# Designing a minibinder against a YokE-like PH domain

An exposed protein strand offers backbone hydrogen bonds, but water can satisfy these too, so a binder must also fit the neighboring side chains. That is the problem posed by this YokE-like PH domain-containing protein from Nitrososphaeraceae, whose site spans a strand, loops and a helix. All structures and outcomes here are computed, with no experiment behind them.

Target: MTLNDFLLPVENVKFYGKCPVEYSGKKYKLLLTDRRIILFAKRGHIHKSNDIVSERLDTLHGLEYSEKGFLLRKAKICIQGTEKLEIHGPVSELKILFSSAQKLVNLH

Starting 67-residue binder: GPYIELEGVKIELFDKPLEKKSSVLVKIGSKIYFIRKLENNPDYVIVEGYDIKNPDEKTKILLKVKQ

Predicted structure:
């Protein structure tokens, strides 16, 4: 089972993360589509399973981006959707996620 | 009327739209926030902020306007 199997037929990926991000102490691949922010990972050894967390853009209450540190800057995104998700990762990933999500929300 | 919340403070948004390239400045304690609406989606604002005591640590927030 691939990530594409979880996407809707008309759902298009807008940002595909290169570096893992952290949510709830676990590492995920980050994706943004025209509909959702998606955290995806494959887990397990013998019986592999998919760990998927997503939040819809059309019900988004807030999206907060912040960065901290001097030399090795880290970023945080807080997603206020149906639940509150706190994601940690490199600035290069999360800054692009925020700007891309802002553009998508602006179009709708 | 329409409002947002920052740092637990309710900030009322006026009926008059902000100009496309301008921001409203709000100071809450040592934190400074610049607020502007999205050009094509009036349900959201962008807030850019920093703390005067830590000016290199900036935040950017996309917020849905509440009624």
């Amino acid at each position: 089972m691939t990530l594409n199997d979880f996407l809707l037929p008309v759902e298009n990926v807008k940002f595909y993360g290169k570096c893992p991000v952290e949510y709830s102490g676990k590492k995920y691949k980050l994706l943004l589509t025209d509909r959702r922010i998606i955290l995806f990972a494959k887990r397990g050894h013998i019986h592999k399973s998919n760990d998927i967390v997503s939040e819809r853009l059309d019900t988004l209450h807030g999206l907060e981006y912040s960065e901290k540190g001097f030399l090795l800057r880290k970023a945080k995104i807080c997603i206020q959707g149906t639940e509150k998700l706190e994601i940690h990762g490199p600035v290069s990933e999360l800054k692009i996620l925020f700007s891309s999500a802002q553009k998508l929300v602006n179009l709708h | 009327g329409p409002y947002i919340e920052l740092e637990g403070v309710k900030i009322e948004l006026f009926d008059k739209p902000l100009e496309k390239k301008s921001s409203v400045l709000v100071k809450i304690g040592s934190k400074i926030y610049f607020i502007r609406k999205l050009e094509n989606n009036p349900d959201y604002v962008i807030v850019e902020g920093y703390d005067i005591k830590n000016p290199d640590e900036k935040t950017k927030i996309l917020l849905k306007v509440k009624q």

Substitutions are always in the binder. Each trial is compared with the parent sequence, the best design so far, which stays unchanged unless a replacement is stated.

## The helix-facing loop and the paired strand

Q: Binder Asn40 hydrogen-bonds through its backbone to target Asn106, and Asn41 bonds to the backbone of target Val105. What do p.Asn40His and p.Asn41Ser do?

A: The predicted effect is negative. His40 keeps its contacts, but Ser41 bonds through its backbone to target Asn106 instead. Serine may be too short to reach the former partner.

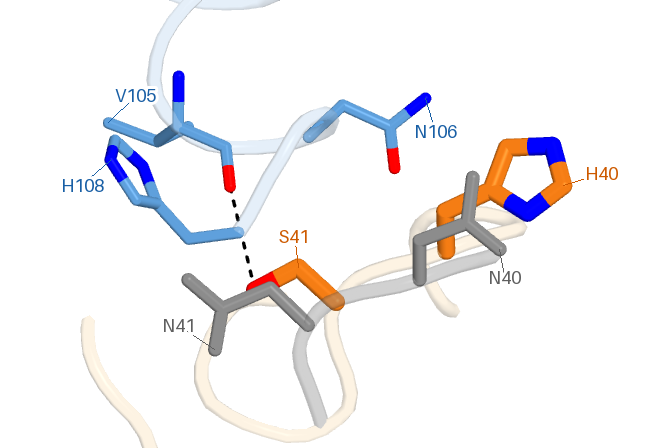
Substitutions p.Asn40His and p.Asn41Ser by target Val105 and Asn106, with old side chains gray, new ones orange and target residues blue. Each close-up shows one of several predicted models, with close polar atoms joined by dashes; the text goes by what most predictions agree on, which may be fewer bonds.

Q: Binder Leu62 packs against target Leu63, Phe98 and Val105, while Lys64 pairs with target His61. How do p.Leu62Phe and p.Lys64Arg fare?

A: The variant is predicted to bind more weakly. Phe62 touches more of the target, and Arg64 adds bonds to the backbone of target Asp58 and Leu60. These gains do not explain the result.

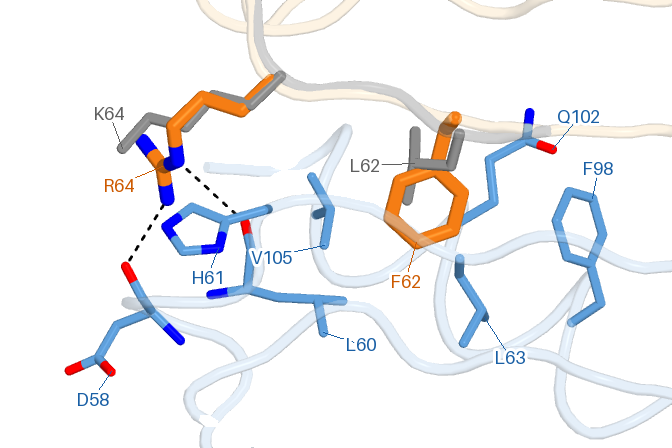
Substitutions p.Leu62Phe and p.Lys64Arg near target His61, Phe98 and Val105.

Q: Binder Tyr44 rests on target Val105 and bonds to target Leu60's backbone; Glu57 lies against target Lys68. What follows from p.Tyr44Arg and p.Glu57Arg?

A: The predicted effect is strongly negative, and no reliable complex emerges. Putting a charge against nonpolar valine is one plausible cause.

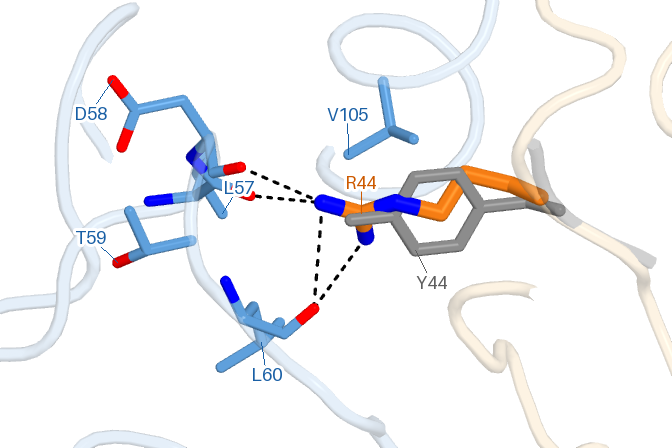
Substitution p.Tyr44Arg near target Leu60 and Val105.

Q: Binder Arg36 grazes target Gln102, Leu38 covers target Gln102, Val105 and Asn106, and Glu57 meets target Lys68. What about p.Arg36Lys, p.Leu38Asp and p.Glu57Leu?

A: Together they are predicted to impair binding severely, leaving the placement uncertain. Aspartate may be costly to shield from water against the helix, though it is not tested alone.

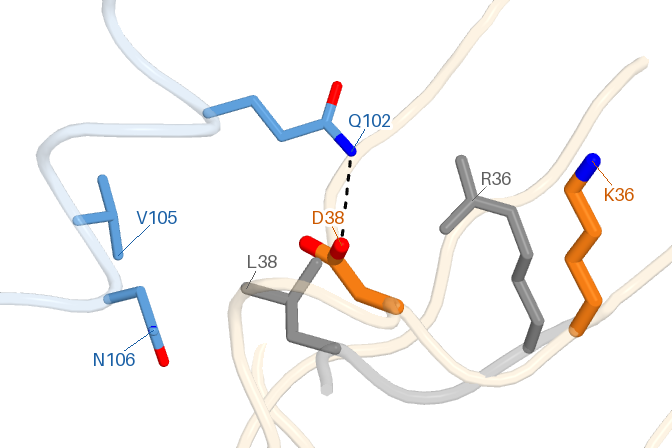
Substitutions p.Arg36Lys and p.Leu38Asp by target Gln102, Val105 and Asn106.

Q: With binder Leu38 on that helix and Glu57 on target Lys68, what do p.Leu38Phe and p.Glu57Arg do?

A: Predicted binding is essentially unchanged. Phe38 covers the same residues, while Arg57 only skims the target. Arginine is tolerated here, which points toward p.Tyr44Arg as the earlier problem.

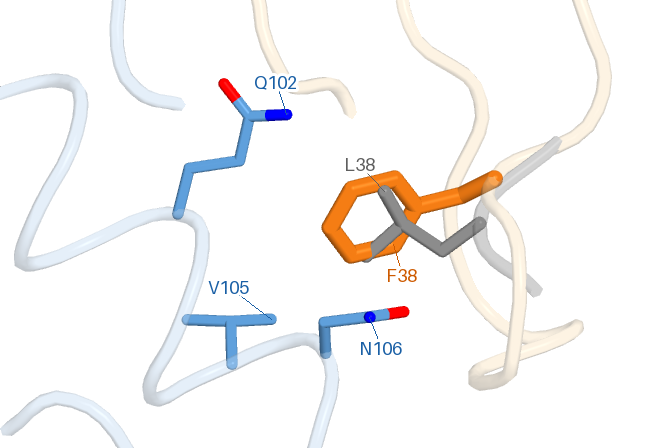
Substitution p.Leu38Phe by target Gln102, Val105 and Asn106.

Q: Binder Tyr44 contacts target Leu60 and Val105, and Lys64 contacts target His61. How do p.Tyr44Phe and p.Lys64Gln compare?

A: The pair is predicted to improve binding and enters the parent sequence. Phe44 loses the hydrogen bond but stays on target Val105, suggesting that the ring matters more than the hydroxyl. Gln64 keeps the pairing, and binder Glu57 gains a bond to target Gly69's backbone.

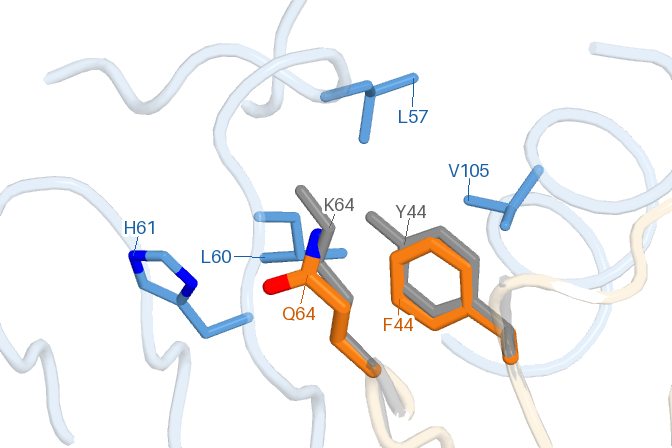
Substitutions p.Tyr44Phe and p.Lys64Gln near target Leu60, His61 and Val105.

## The loops at either end of the site

Q: Binder Glu39 bonds through its backbone to target Asn106, Asn41 bonds to target Val105, and Glu57 contacts target Lys68 and Gly69. What do p.Glu39Lys, p.Asn41Leu and p.Glu57Gln do?

A: Predicted binding is much weaker, with no dependable arrangement. Leucine cannot supply asparagine's side-chain hydrogen bond, which may contribute.

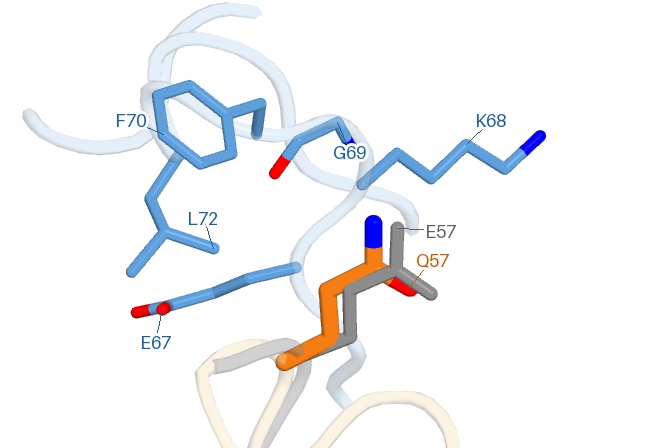
Substitution p.Glu57Gln, overlaid on the parent's pose, near target Lys68 and Gly69.

Q: Binder Leu38 touches target Val105 and Asn106, and Leu62 touches target Leu63, Phe98 and Val105. What results from p.Leu38Gln and p.Leu62Met?

A: The variant is predicted to bind more weakly. Gln38 bonds to target Gln102 and Asn106, but binder residues 39 and 40 lose their backbone bonds to the latter. Met62 also leaves target Phe98. Either loss could matter.

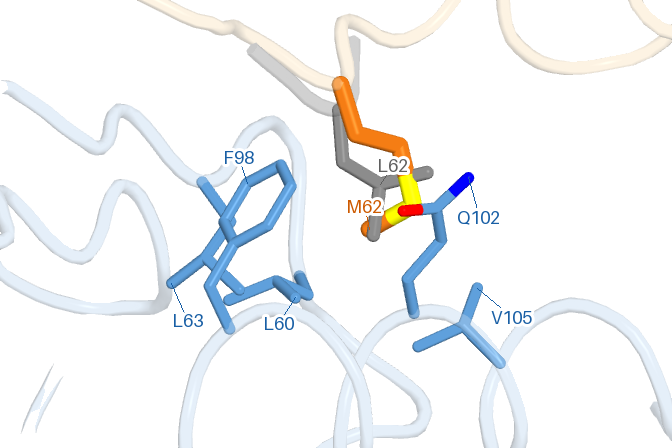
Substitution p.Leu62Met near target Leu63, Phe98 and Val105.

Q: Binder Leu38 sits on the helix, and Glu57 against target Lys68 and Gly69. How do p.Leu38Thr and p.Glu57Trp fare?

A: The predicted effect is positive, and both join the parent sequence. Thr38 hardly reaches the target. Trp57 lies on target Lys68, while binder Asp56 gains contacts with target Gly69 and Phe70. A broad ring along lysine's hydrocarbon stem may help seat this loop.

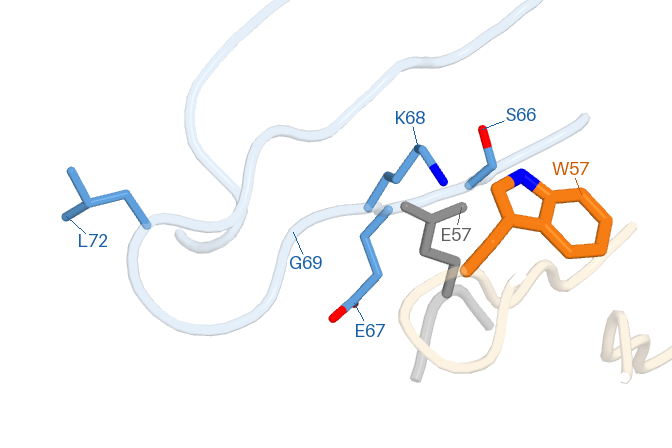
Substitution p.Glu57Trp near target Ser66, Lys68 and Gly69.

Q: Binder Asp56 forms a salt bridge with target Lys68 and contacts target Gly69, Phe70 and Arg73; Leu62 meets target Phe98 and Val105. What about p.Asp56Tyr and p.Leu62Phe?

A: They are predicted to impair binding greatly, and no trustworthy pose remains. Phe62 previously allowed a complex, so losing the small acidic side chain probably adds to the damage.

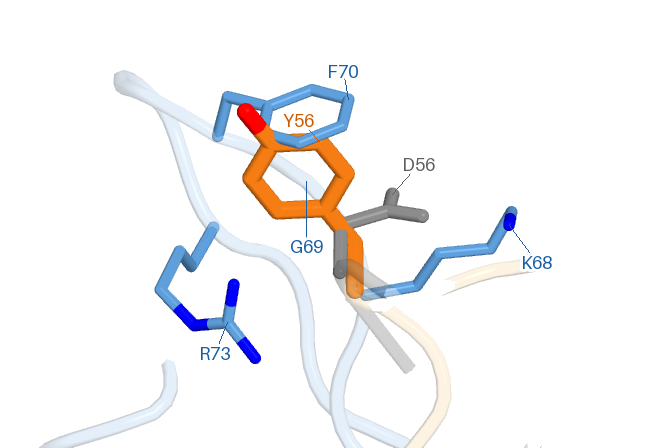
Substitution p.Asp56Tyr, overlaid on the parent's pose, near target Lys68, Gly69, Phe70 and Arg73.

Q: Binder Phe34 and Lys37 make no lasting target contact, and Glu39 bonds through its backbone to target Asn106. What do p.Phe34Lys, p.Lys37Pro and p.Glu39Lys do?

A: This design is predicted to bind more tightly and becomes the parent sequence. Lys39 keeps the bond and the other two remain off the interface, so contacts do not explain the gain. Proline might stiffen the approach to the loop.

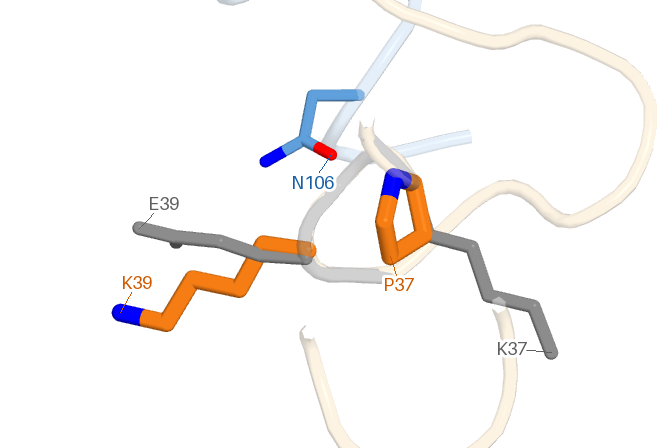
Substitutions p.Lys37Pro and p.Glu39Lys near target Asn106.

Q: Binder Lys39 and Asn41 hydrogen-bond to target Asn106 and Val105, respectively. What follows from p.Lys39Phe and p.Asn41Tyr?

A: The predicted effect is strongly negative. Phe39 merely leans on target Asn106, and Tyr41 has no stable contact. Losing these bonds probably loosens the loop's hold on the helix end.

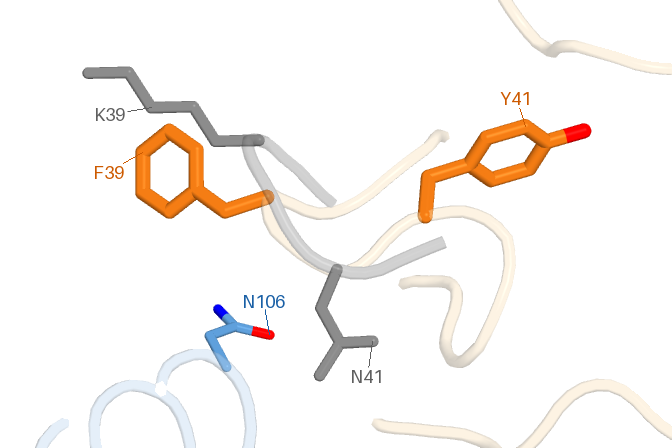
Substitutions p.Lys39Phe and p.Asn41Tyr near target Asn106, with the old binder overlaid on the new pose.

## The strand edge and its flanks

Q: Binder Leu13 has no steady target contact, Thr38 brushes target Asn106, and Lys58 pairs backbones with target Glu67. How do p.Leu13Asn, p.Thr38Asp and p.Lys58Pro fare?

A: Binding is predicted to be far weaker, with no convincing complex. Proline lacks a backbone NH and may disrupt strand pairing, though Asp38 also appeared in an earlier collapse.

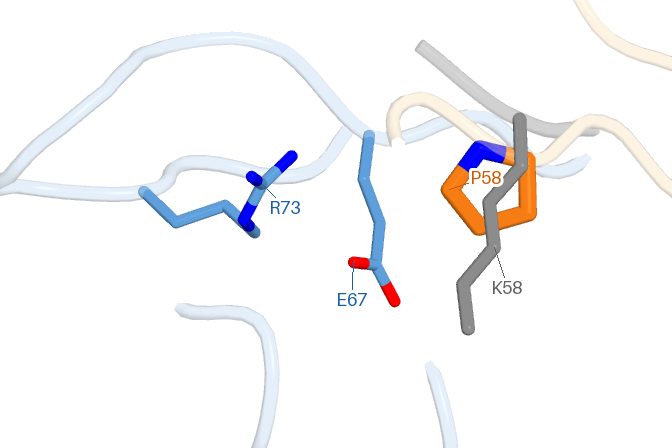
Substitution p.Lys58Pro near target Glu67 and Arg73.

Q: Binder Lys39 and Asn40 bond through their backbones to target Asn106, and Ile61 rests on target Glu64. What do p.Lys39Trp, p.Asn40Ser and p.Ile61Lys do?

A: The predicted effect is roughly neutral. Trp39 loses contact, Ser40 bonds to target Asn106's backbone, and Lys61 forms a salt bridge with target Glu64. Gains and losses may cancel. Tolerance of Trp39 also casts suspicion on the earlier Tyr41.

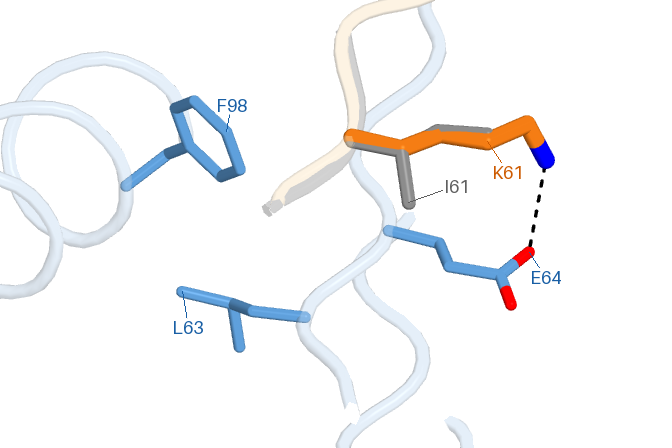
Substitution p.Ile61Lys near target Leu63 and Glu64.

Q: Binder Ile46 packs against target Gln102, and Ile61 against target Glu64. What results from p.Ile46His and p.Ile61Arg?

A: They are predicted to impair binding sharply. His46 bonds to target Gln102 and Arg61 forms a salt bridge with target Glu64, but binder Leu62 loses target Phe98. Since Lys61 was tolerated, histidine disturbing the nonpolar packing seems the likelier cause.

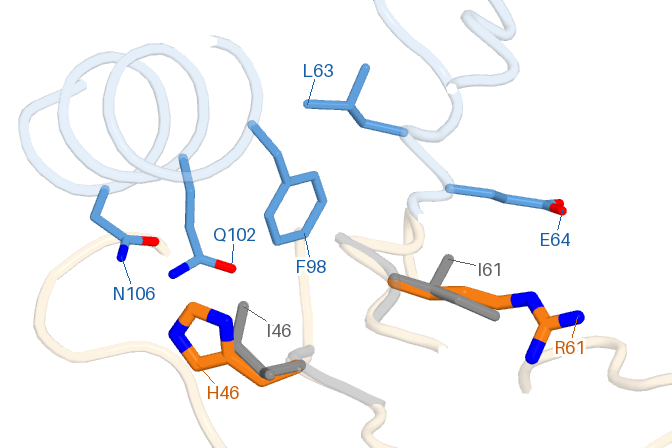
Substitutions p.Ile46His and p.Ile61Arg near target Glu64, Phe98 and Gln102.

Q: Binder Ile46 meets target Gln102, Asp56 nestles against target Lys68, Gly69 and Phe70, and Leu63 grazes target His61, Gly62 and Gln80. What about p.Ile46Tyr, p.Asp56Asn and p.Leu63Gln?

A: The predicted effect is heavily negative, with the binder's position unresolved. Tyrosine may crowd the helix, and asparagine removes a charge beside a basic loop; their shares cannot be separated.

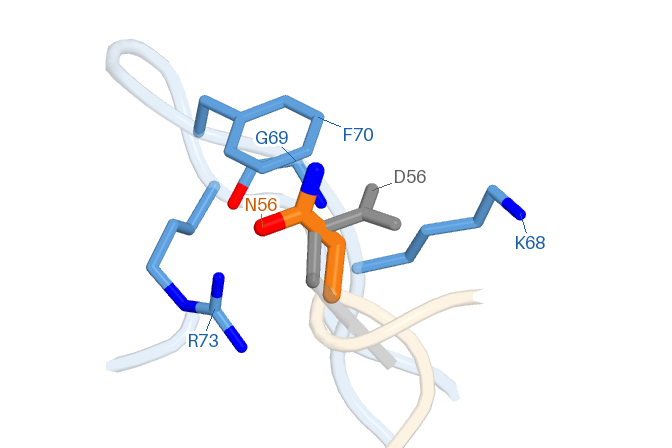
Substitution p.Asp56Asn, overlaid on the parent's pose, near target Lys68, Gly69, Phe70 and Arg73.

Q: Binder Thr38 skims target Asn106, Asn41 bonds to target Val105, and Gln64 pairs with target His61. How do p.Thr38Gln, p.Asn41Met and p.Gln64Glu compare?

A: The variant is predicted to bind more weakly. Binder Gln38 and Glu64 add hydrogen bonds, while Met41 trades its bond for packing. The new bonds may not repay that loss.

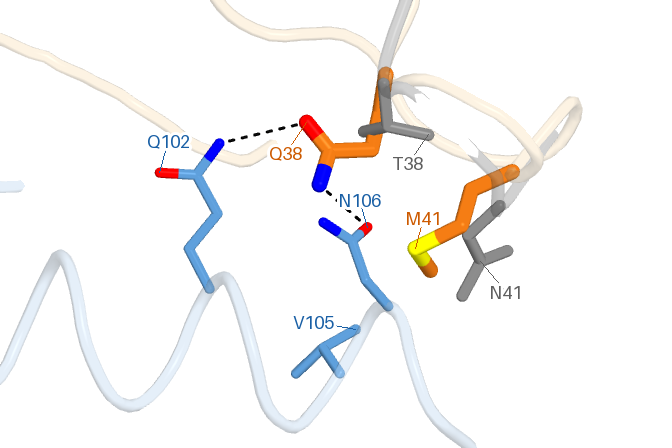
Substitutions p.Thr38Gln and p.Asn41Met by target Gln102, Val105 and Asn106.

Q: Binder Phe44 touches target Val105, Leu62 touches target Phe98 and Val105, and Leu63 lies at the rim by target His61. What do p.Phe44Tyr, p.Leu62Arg and p.Leu63Ile do?

A: Predicted binding is far weaker, and no credible pose is found. Tyr44 was compatible with the starting complex, so arginine's charge in the hydrophobic patch is the leading suspect.

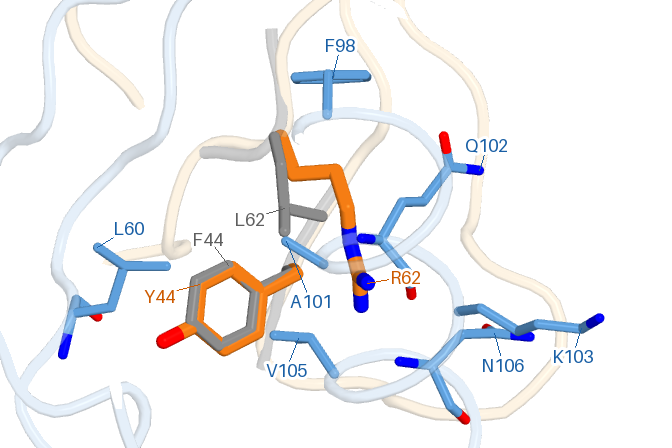
Substitutions p.Phe44Tyr and p.Leu62Arg, overlaid on the parent's pose, near target Phe98 and Val105.

Q: Binder Asn41 bonds to target Val105, Leu63 brushes target His61, Gly62 and Gln80, and Gln64 pairs with target His61. What follows from p.Asn41Met, p.Leu63Ala and p.Gln64Arg?

A: They are predicted to impair binding markedly. Met41 again lacks the hydrogen bond, Ala63 no longer reaches target Gln80, and Arg64 adds a bond to target Leu60's backbone. These changes do not readily explain so large a drop.

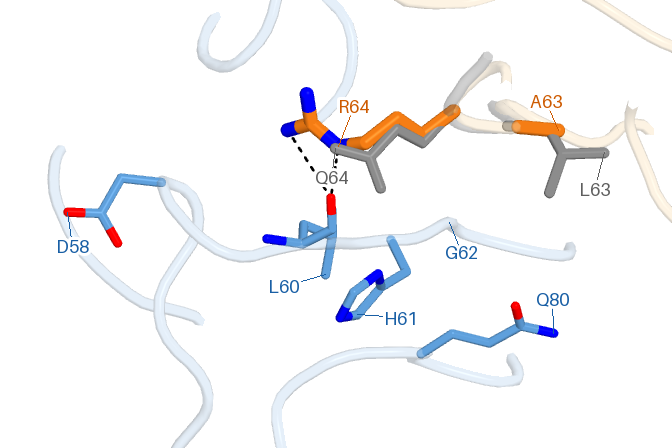
Substitutions p.Leu63Ala and p.Gln64Arg near target Leu60, His61 and Gln80.

## What this target wants

The best design carries p.Phe34Lys, p.Lys37Pro, p.Leu38Thr, p.Glu39Lys, p.Tyr44Phe, p.Glu57Trp and p.Lys64Gln. It is predicted to bind much more tightly than the start, with a confidently modelled interface.

Final binder: GPYIELEGVKIELFDKPLEKKSSVLVKIGSKIYKIRPTKNNPDFVIVEGYDIKNPDWKTKILLQVKQ

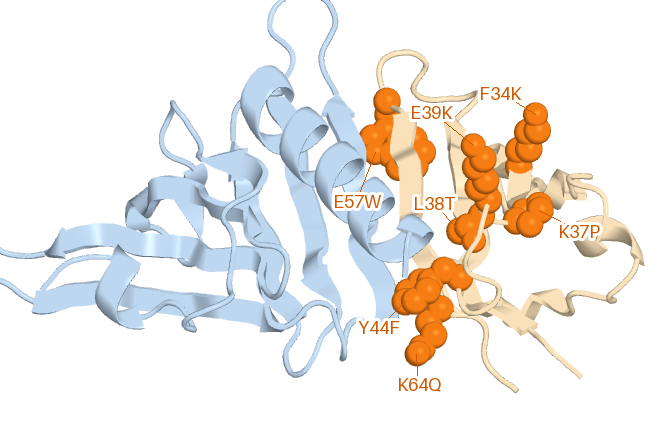
The final complex, with the target pale blue, the binder pale orange and side chains that differ from the start as orange spheres.

The predictions favor a binder strand whose residues 58, 60, 62 and 64 pair backbones with target Glu67, Tyr65, Leu63 and His61, with glutamine preferred at binder position 64. Against the helix, they favor uncharged, nonpolar side chains: binder Leu62 on target Phe98 and Val105, Phe44 on target Val105, and Ile46 on target Gln102.

At one end, binder Asn41 bonds to target Val105's backbone, and every variant replacing it fares worse. At the other, the favored pair is acidic Asp56 and aromatic Trp57 beside target Lys68. Binder positions 39 and 61 appear more forgiving.

Because substitutions come in groups, each preference is an inference. Still, the predictions argue against proline in the paired strand, arginine at binder positions 44 or 62, aspartate at 38, rings at 46, and replacing binder Leu63. Extra hydrogen bonds or salt bridges alone do not ensure tighter predicted binding.